The target is a cobalamin biosynthesis protein from Nostocales, or possibly one domain of it. Its binding site joins a loop rich in hydrophobic residues, neighbouring helices and a strand with backbone groups available for hydrogen bonding.

Target sequence: MVIKKLWVGIGCQKGISQQLINLVIKKVFQENQLIYHEIAGIATIDKKASEIGLLEFCNLEKLPLKTFSAELLNNVFVPNPNNTITKLVGTSSVAEASAILAASEITSKEIMLLVPKQIFRLPEAPATITVAVAKSENLIF

Starting antibody Fv: VH: QVQLVQSGAEVKKPGSSVKVSCKVSGGSFRDSMINWVRQAPGQGLEWMGRIYVMNGKTNYAQKFQGRVTITADESTSTAYMELSSLRSEDTAVYYCARNQYTPRIQIWGQGTMVTVSS VL: DIQMTQSPSSLSASVGDRVTITCQASQDIYKLLNWYQHKPGKAPNLLISDASHLQTGVPSRFSGSGSGTHFTFTISSLQPEDIATYYCQHFYPSSPSTFGQGTKLEIK

Predicted starting complex, target first:
Amino acid sequence: MVIKKLWVGIGCQKGISQQLINLVIKKVFQENQLIYHEIAGIATIDKKASEIGLLEFCNLEKLPLKTFSAELLNNVFVPNPNNTITKLVGTSSVAEASAILAASEITSKEIMLLVPKQIFRLPEAPATITVAVAKSENLIF
Amino acid sequence: QVQLVQSGAEVKKPGSSVKVSCKVSGGSFRDSMINWVRQAPGQGLEWMGRIYVMNGKTNYAQKFQGRVTITADESTSTAYMELSSLRSEDTAVYYCARNQYTPRIQIWGQGTMVTVSS
Amino acid sequence: DIQMTQSPSSLSASVGDRVTITCQASQDIYKLLNWYQHKPGKAPNLLISDASHLQTGVPSRFSGSGSGTHFTFTISSLQPEDIATYYCQHFYPSSPSTFGQGTKLEIK
């Protein structure tokens, strides 16, 4: 029985390929000794709901894609906020905030941010992917 | 289940300091924000400050800036609140309270009575 | 720090009445406001988060609304067990938090 408890939060630039998303997630999981089969789904900001590479990845891996509004994402306390855009003091990271929100959707869950935001930049293209991984577990009496 | 257990009641002289502890069990201390809230007799709740355990960032209410220090010790899963230059009006019950990555504070310590008298 | 002005400071009502408590913030806090119930000898109890999100296990007679600077908390049909002091609290991830002064609710 495989327990699906890991939510992978993704921030990415337009046009990111499915192959690159796959490579980055596997690298993050290998480097952090995480079990790939425990992925429950992928999370991101709502404007990425039509990002082709992300949709292709989720379809191939049979993973749900959860999206959240910017307003909801800004409601989350994250360790690595984005400092380049401010509507109020401090900004949320898309990767960290979306992973946390997806993991928190079931009540009585303990939330752990297993992999804080990691940024991947390609040497030959101006493409970046940010990745974070959150876990939720039920509290046991 | 997550529990917060605070240190015992204290009686202090004006001008001294008090340090109240808050031990977190049954959950991830690293993924906690620990808030400190006090209630003086006959008064409402007063938020004092908070610490984000993962990165050590603190926020303090302006009223307590310069007098309050909040710290965390991951090795013992314990947060501390130290209030200096005590006055009689600092007599209150002091609570620690935990939230994680959202504003939902559901877990509170039992409270610590601090009495400041000559 | 953001000021939270809560009104009324005390309120007396009969079982079955609709009760309304308001909270005003000194600046725009969007929907970043919680409502707590506090009974003597117990820890505060979170009833509503994010202005209107009812917490699990909280009776549906409790509700909240508002955004920006004006917020409303309502008990649609007051019950005897609702005797408590009620607080609003603003919350924003990167700034200090503040409680309102509280509203003491009593049953006639």

Numbering is sequential along each chain, and binder residues are marked heavy or light. The structures are computed, and the outcomes reflect predicted interface quality without support from experiment.

At the start, heavy Met33, heavy Tyr52, light Phe91 and light Pro93 surround target Phe77 in the loop. Heavy CDR1 and CDR3 engage the target strand from Glu110 to Leu113.

## Round 1: heavy Arg104His

Per the model, binding after heavy Arg104His moves sharply downward from the starting design. The arginine has no consistent target contact, and the variant cannot be placed reliably, so the contacts do not explain the loss.

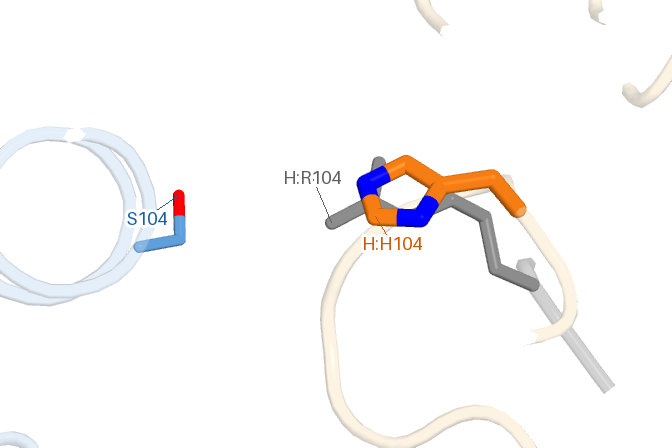
Heavy Arg104His is shown with target Ser104, with the old side chain gray, the new one orange and the target blue. These views use one predicted model apiece and draw its polar contacts as dashes; the discussion ignores those that don't recur across predictions.

## Round 2: heavy Pro103Asn/light Tyr30Ala

Set against the working design, heavy Pro103Asn/light Tyr30Ala has inferior predicted binding. The old residues graze target Asn75 and Leu88, respectively. The asparagine finds no steady partner, while the alanine meets target Glu71. The binder shifts, gaining target Leu72 and Ser104 but losing heavy CDR1 contacts with target Met112 and Leu113, apparently a poor trade.

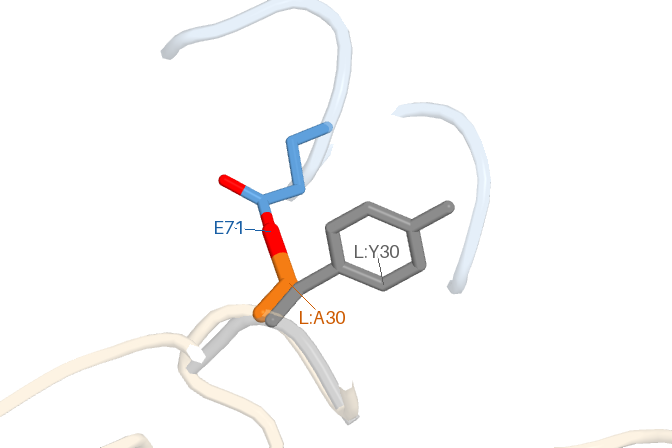
Light Tyr30Ala is shown with target Glu71, with the old binder overlaid on the new pose.

## Round 3: heavy Ser28Pro/heavy Asn55Arg

Heavy Ser28Pro/heavy Asn55Arg reads as a large loss in predicted affinity. The serine hydrogen-bonds through its backbone to target Glu110 and touches target Met112, while the asparagine brushes target Pro79. The variant's pose is uncertain. Proline restricts the backbone and lacks an amide hydrogen, which could disturb the strand contact, though the arginine may contribute.

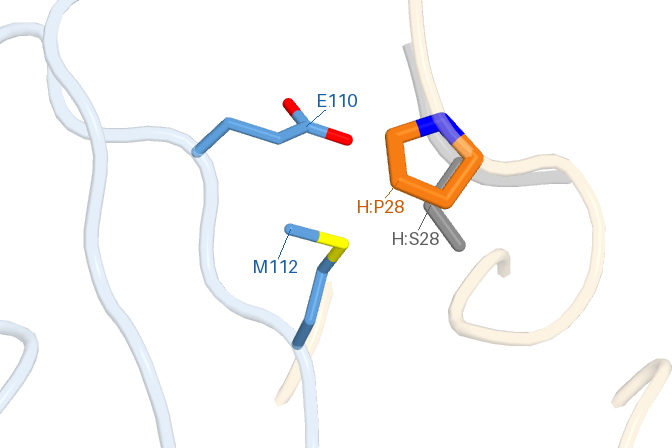
Heavy Ser28Pro is overlaid on the earlier pose with target Glu110 and Met112.

## Round 4: heavy Asp31Asn/light Ser94Thr

In short, heavy Asp31Asn/light Ser94Thr is expected to bind much worse. The aspartate lies against target Met112 and hydrogen-bonds to the backbone of target Leu113, whereas the serine has no regular contact. No dependable pose emerges. Neutral asparagine may accept that bond less well, but the two effects cannot be separated.

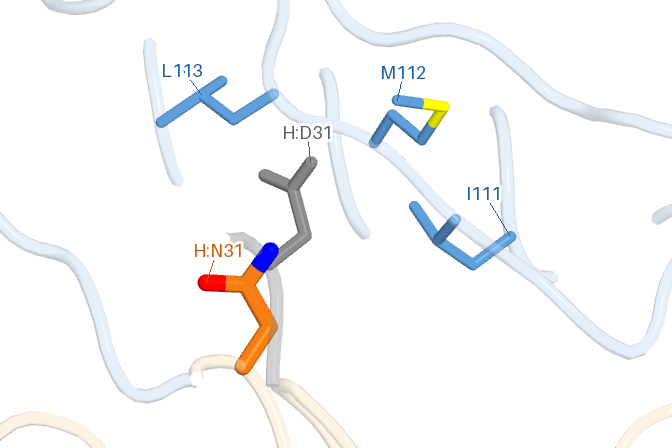
Heavy Asp31Asn is shown with target Ile111, Met112 and Leu113.

## Round 5: heavy Asn55His

According to the prediction, heavy Asn55His binds worse than the working design. Histidine turns a glancing contact with target Pro79 into packing and a hydrogen bond to its backbone, and contacts with target Glu71 and Asn75 appear elsewhere. However, heavy CDR1 loses the same strand contacts as in round 2, which may outweigh these gains.

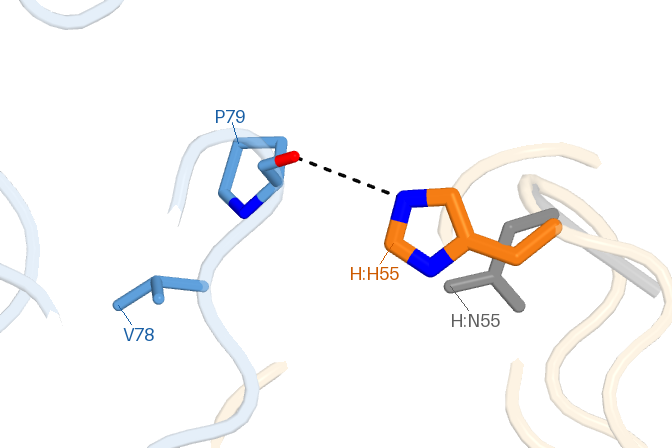
Heavy Asn55His is shown with target Val78 and Pro79, with the old binder overlaid on the new pose.

## Round 6: heavy Asp31Phe/light Ser94Trp

Placed in the working design, heavy Asp31Phe/light Ser94Trp shifts modelled binding very unfavorably. Phenylalanine cannot reproduce the aspartate's hydrogen bond to target Leu113, and tryptophan adds bulk where serine has no steady contact. Either could matter, but the pose is too uncertain to tell.

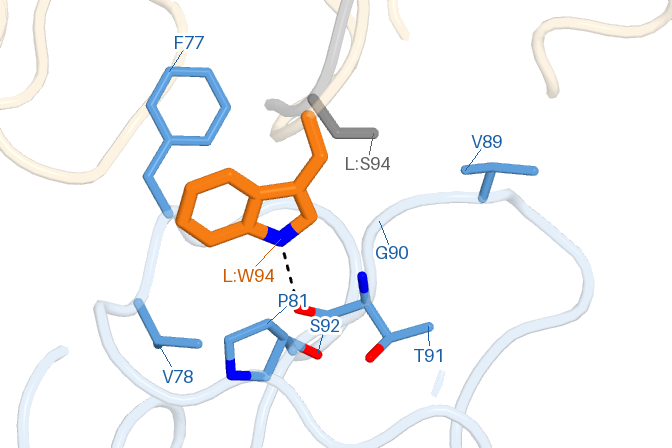
Light Ser94Trp is shown with target residues including Phe77, Pro81 and Val89.

## Round 7: heavy Arg30Asp/heavy Asp31Asn

Computed binding falls steeply after heavy Arg30Asp/heavy Asp31Asn. Both original residues hydrogen-bond to the backbone of target Leu113, and the variant has no trustworthy placement. Reversing one charge and removing the other plausibly disrupts this attachment.

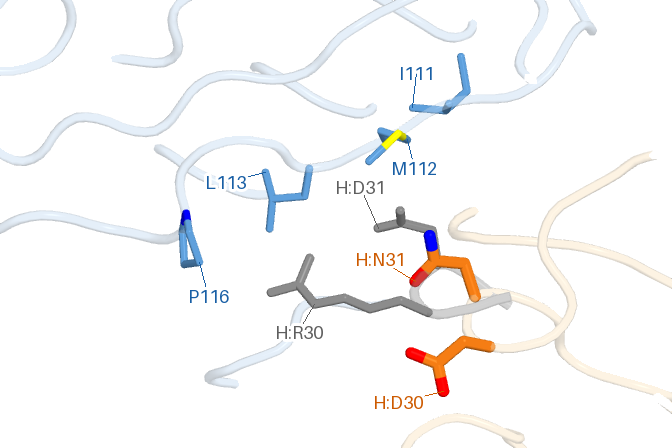
Heavy Arg30Asp/heavy Asp31Asn is shown with target Ile111, Met112, Leu113 and Pro116.

## Round 8: heavy Gln100Trp/light Phe91Leu

Compared with the working design, heavy Gln100Trp/light Phe91Leu is inferior in predicted binding. The glutamine touches target Ile111 and bonds to its backbone, while the phenylalanine meets target Phe77. The new contacts are unresolved. Tryptophan may fit poorly beside the strand, although this pair alone cannot show that.

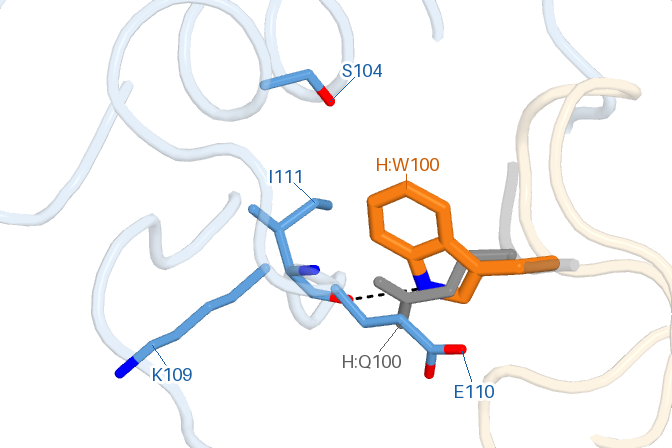
Heavy Gln100Trp is shown with target Ser104, Lys109, Glu110 and Ile111.

## Round 9: heavy Ser28Thr/heavy Tyr101His

The model's reading of heavy Ser28Thr/heavy Tyr101His is a probable loss in affinity. Threonine keeps the contact with target Met112 but drops the bond to target Glu110. Histidine retains the backbone pairing with target Phe77, adds another hydrogen bond there and still touches target Ile100, but loses target Ile111. The added polar contact seems insufficient compensation.

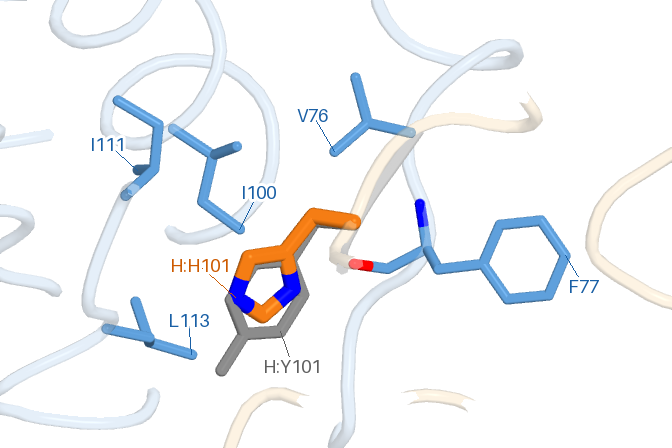
Heavy Tyr101His is shown with target residues including Phe77, Ile100 and Ile111.

## Round 10: heavy Tyr52Lys/light Tyr92Ile

For heavy Tyr52Lys/light Tyr92Ile, the prediction is worse binding. Heavy Tyr52 covers target Phe77, Val78 and Pro79, and light Tyr92 touches target Val89. The variant cannot be positioned with confidence, but losing two aromatic rings from these nonpolar surfaces is a plausible cause.

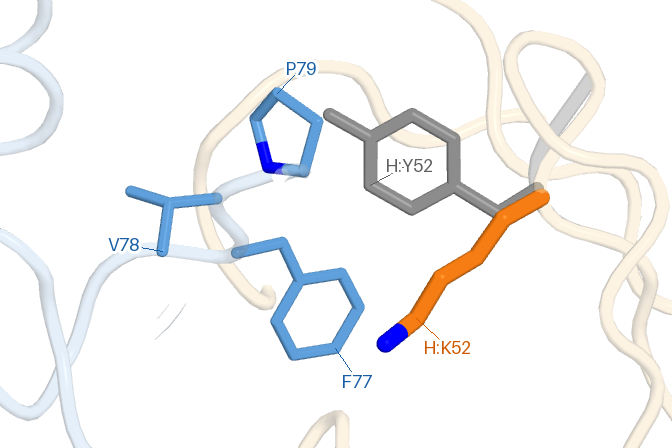
Heavy Tyr52Lys is overlaid on the earlier pose with target Phe77, Val78 and Pro79.

## Round 11: heavy Tyr101Lys

Heavy Tyr101Lys is predicted to bind far worse than the working design. Tyrosine rests against target Ile100 and Ile111, whereas lysine yields no reliable pose. A flexible, charged side chain probably suits this hydrophobic patch poorly.

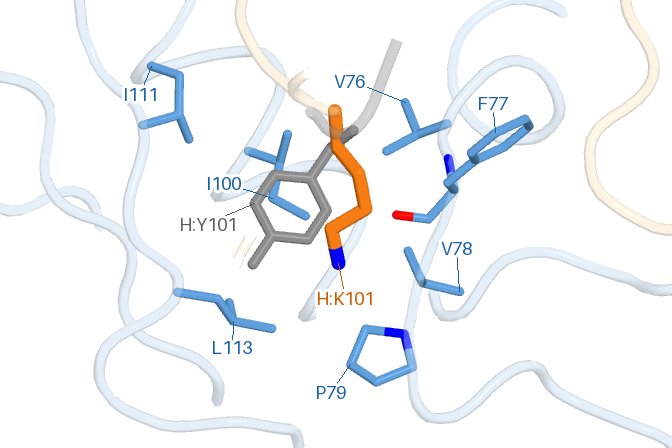
Heavy Tyr101Lys is overlaid on the earlier pose with target residues including Phe77, Ile100 and Ile111.

## Round 12: heavy Thr102Tyr/light Ser95Lys

Introducing heavy Thr102Tyr/light Ser95Lys shifts predicted binding favorably, and both substitutions enter the working design. Neither old residue contacts the target consistently. Tyrosine now reaches target Val76 and Leu101, while lysine remains without a steady partner and heavy Ser28 loses target Met112. The new hydrophobic packing is a plausible explanation, but neither substitution is tested alone.

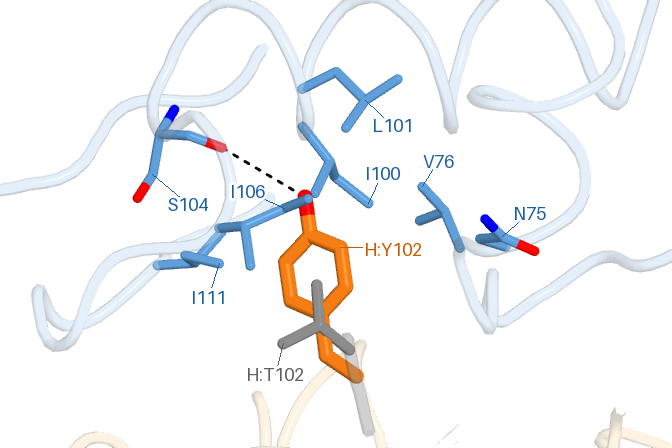
Heavy Thr102Tyr is shown with target residues including Val76, Leu101 and Ser104.

## Round 13: heavy Asp31Asn/light Pro93Val

Modelled binding after heavy Asp31Asn/light Pro93Val moves downward from the updated working design. Asparagine gives up the aspartate's contacts with target Met112 and Leu113, and valine engages target Asn75 where proline touches target Phe77. The binder shifts toward target Glu71 and Leu72, and heavy Arg30 and heavy Met54 also release target Leu113. Loosening the strand again appears costly.

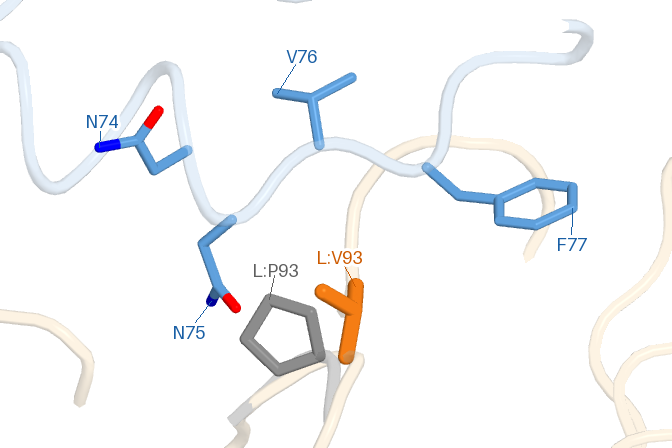
Light Pro93Val is shown with target Asn74 through Phe77, with the old binder overlaid on the new pose.

## Round 14: heavy Asp31Ile/light Ser94Asn

Against the working design, heavy Asp31Ile/light Ser94Asn shows greatly inferior computed binding. The serine has no steady contact to lose, while isoleucine cannot make the aspartate's side-chain bond to target Leu113. That loss may matter, though the paired change and an unresolved pose leave the cause open.

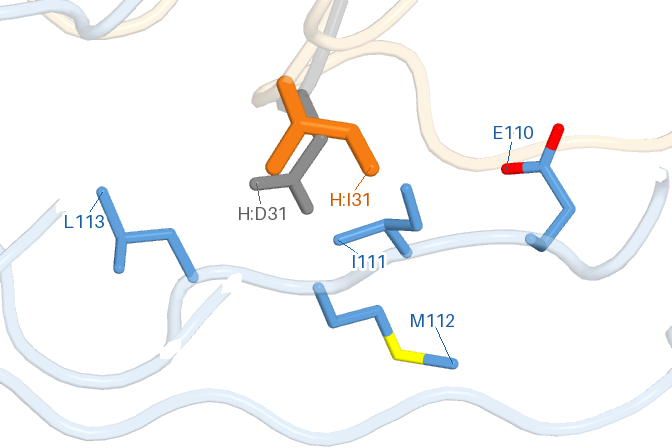
Heavy Asp31Ile is overlaid on the earlier pose with target Glu110 through Leu113.

## Round 15: light Phe91Leu

Light Phe91Leu reads as a gain in predicted affinity and is carried forward. Both side chains lie against target Phe77, so the contacts do not explain the gain, although the smaller leucine may fit the ring better. This suggests that heavy Gln100Trp drives the loss in round 8, with the caveat that the working design has since changed.

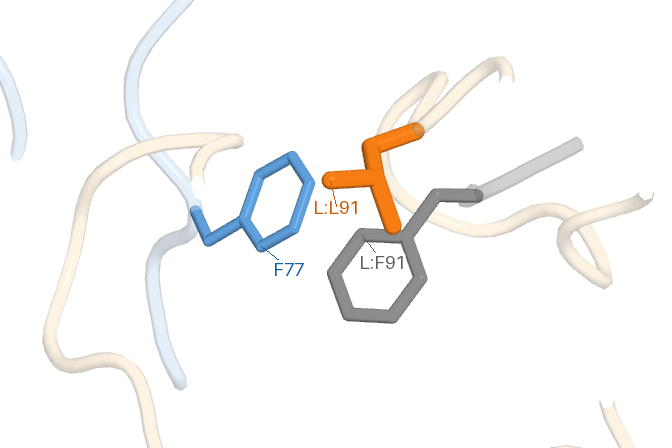
Light Phe91Leu is shown with target Phe77.

## Round 16: heavy Tyr101Trp

In brief, heavy Tyr101Trp is expected to bind better, and it joins the working design. Tryptophan preserves the backbone pairing with target Phe77 and the contacts with target Ile100 and Ile111, and extends the packing to target Phe77, Val78, Pro79 and Leu113. Its larger ring seems to fill the hydrophobic space between loop and strand better than tyrosine, histidine or lysine. Nearby contacts rearrange: heavy Arg104 gains a bond to the backbone of target Asn74, for example, while heavy Tyr102 loses one to target Ser104.

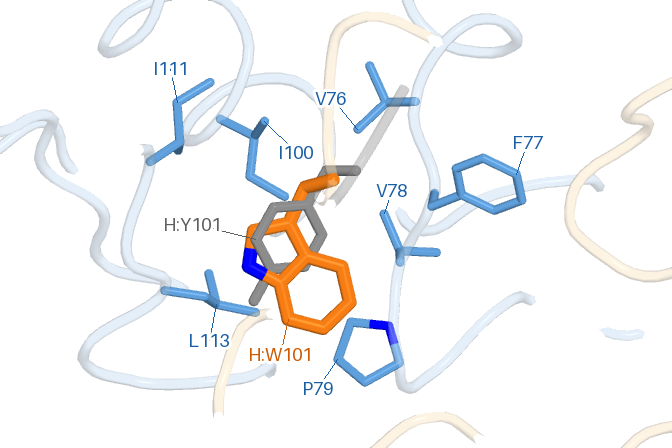
Heavy Tyr101Trp is shown with target Val76 through Pro79, Ile100, Ile111 and Leu113.

## Round 17: light Pro93Ala

The prediction has light Pro93Ala binding worse than the working design. Alanine still touches target Phe77, and heavy Gln100 gains strand contacts. However, heavy Tyr102 loses target Asn75, and heavy Arg104 loses its bonds to the backbone of target Asn74 and Asn75. Proline's rigidity may help organize the neighbouring heavy CDR3.

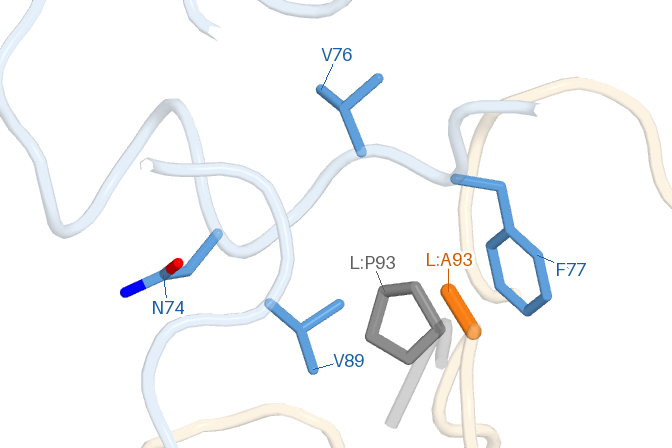
Light Pro93Ala is shown with target Asn74, Val76, Phe77 and Val89.

## The resulting design

The best design comes from round 16 and carries heavy Tyr101Trp/heavy Thr102Tyr/light Phe91Leu/light Ser95Lys. Its interface is modelled with confidence, and its predicted binding is far better than the starting design's.

Final sequence: VH: QVQLVQSGAEVKKPGSSVKVSCKVSGGSFRDSMINWVRQAPGQGLEWMGRIYVMNGKTNYAQKFQGRVTITADESTSTAYMELSSLRSEDTAVYYCARNQWYPRIQIWGQGTMVTVSS VL: DIQMTQSPSSLSASVGDRVTITCQASQDIYKLLNWYQHKPGKAPNLLISDASHLQTGVPSRFSGSGSGTHFTFTISSLQPEDIATYYCQHLYPSKPSTFGQGTKLEIK

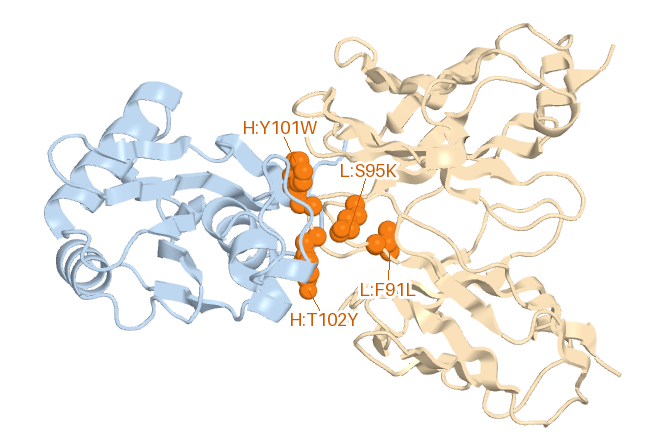
The whole final complex shows the target in pale blue, the binder in pale orange and the side chains changed from the start as orange spheres.

## What the target asks of a binder

The predictions favor a large aromatic side chain between the target's loop and strand, with tryptophan the best tried at heavy 101. Heavy Tyr102 extends the packing to target Val76 and Leu101, though its benefit is seen only alongside light Lys95. Around target Phe77, they favor a largely nonpolar lining of heavy Met33, heavy Tyr52, light Leu91 and light Pro93.

Along the strand, the preferred contacts are polar. Heavy Arg30 and heavy Asp31 bond to the backbone of target Leu113, heavy Gln100 bonds to that of target Ile111, and heavy Arg98 forms a salt bridge with target Glu110. Arginine is also favored over histidine at heavy 104, where it ultimately bonds to target Asn74 and Asn75.

The predictions argue against lysine at heavy 101 and against replacing heavy Asp31, since every variant lacking it fares worse, albeit always with a second substitution. They also disfavor gaining contacts near target Glu71 at the expense of heavy CDR1's hold on the strand.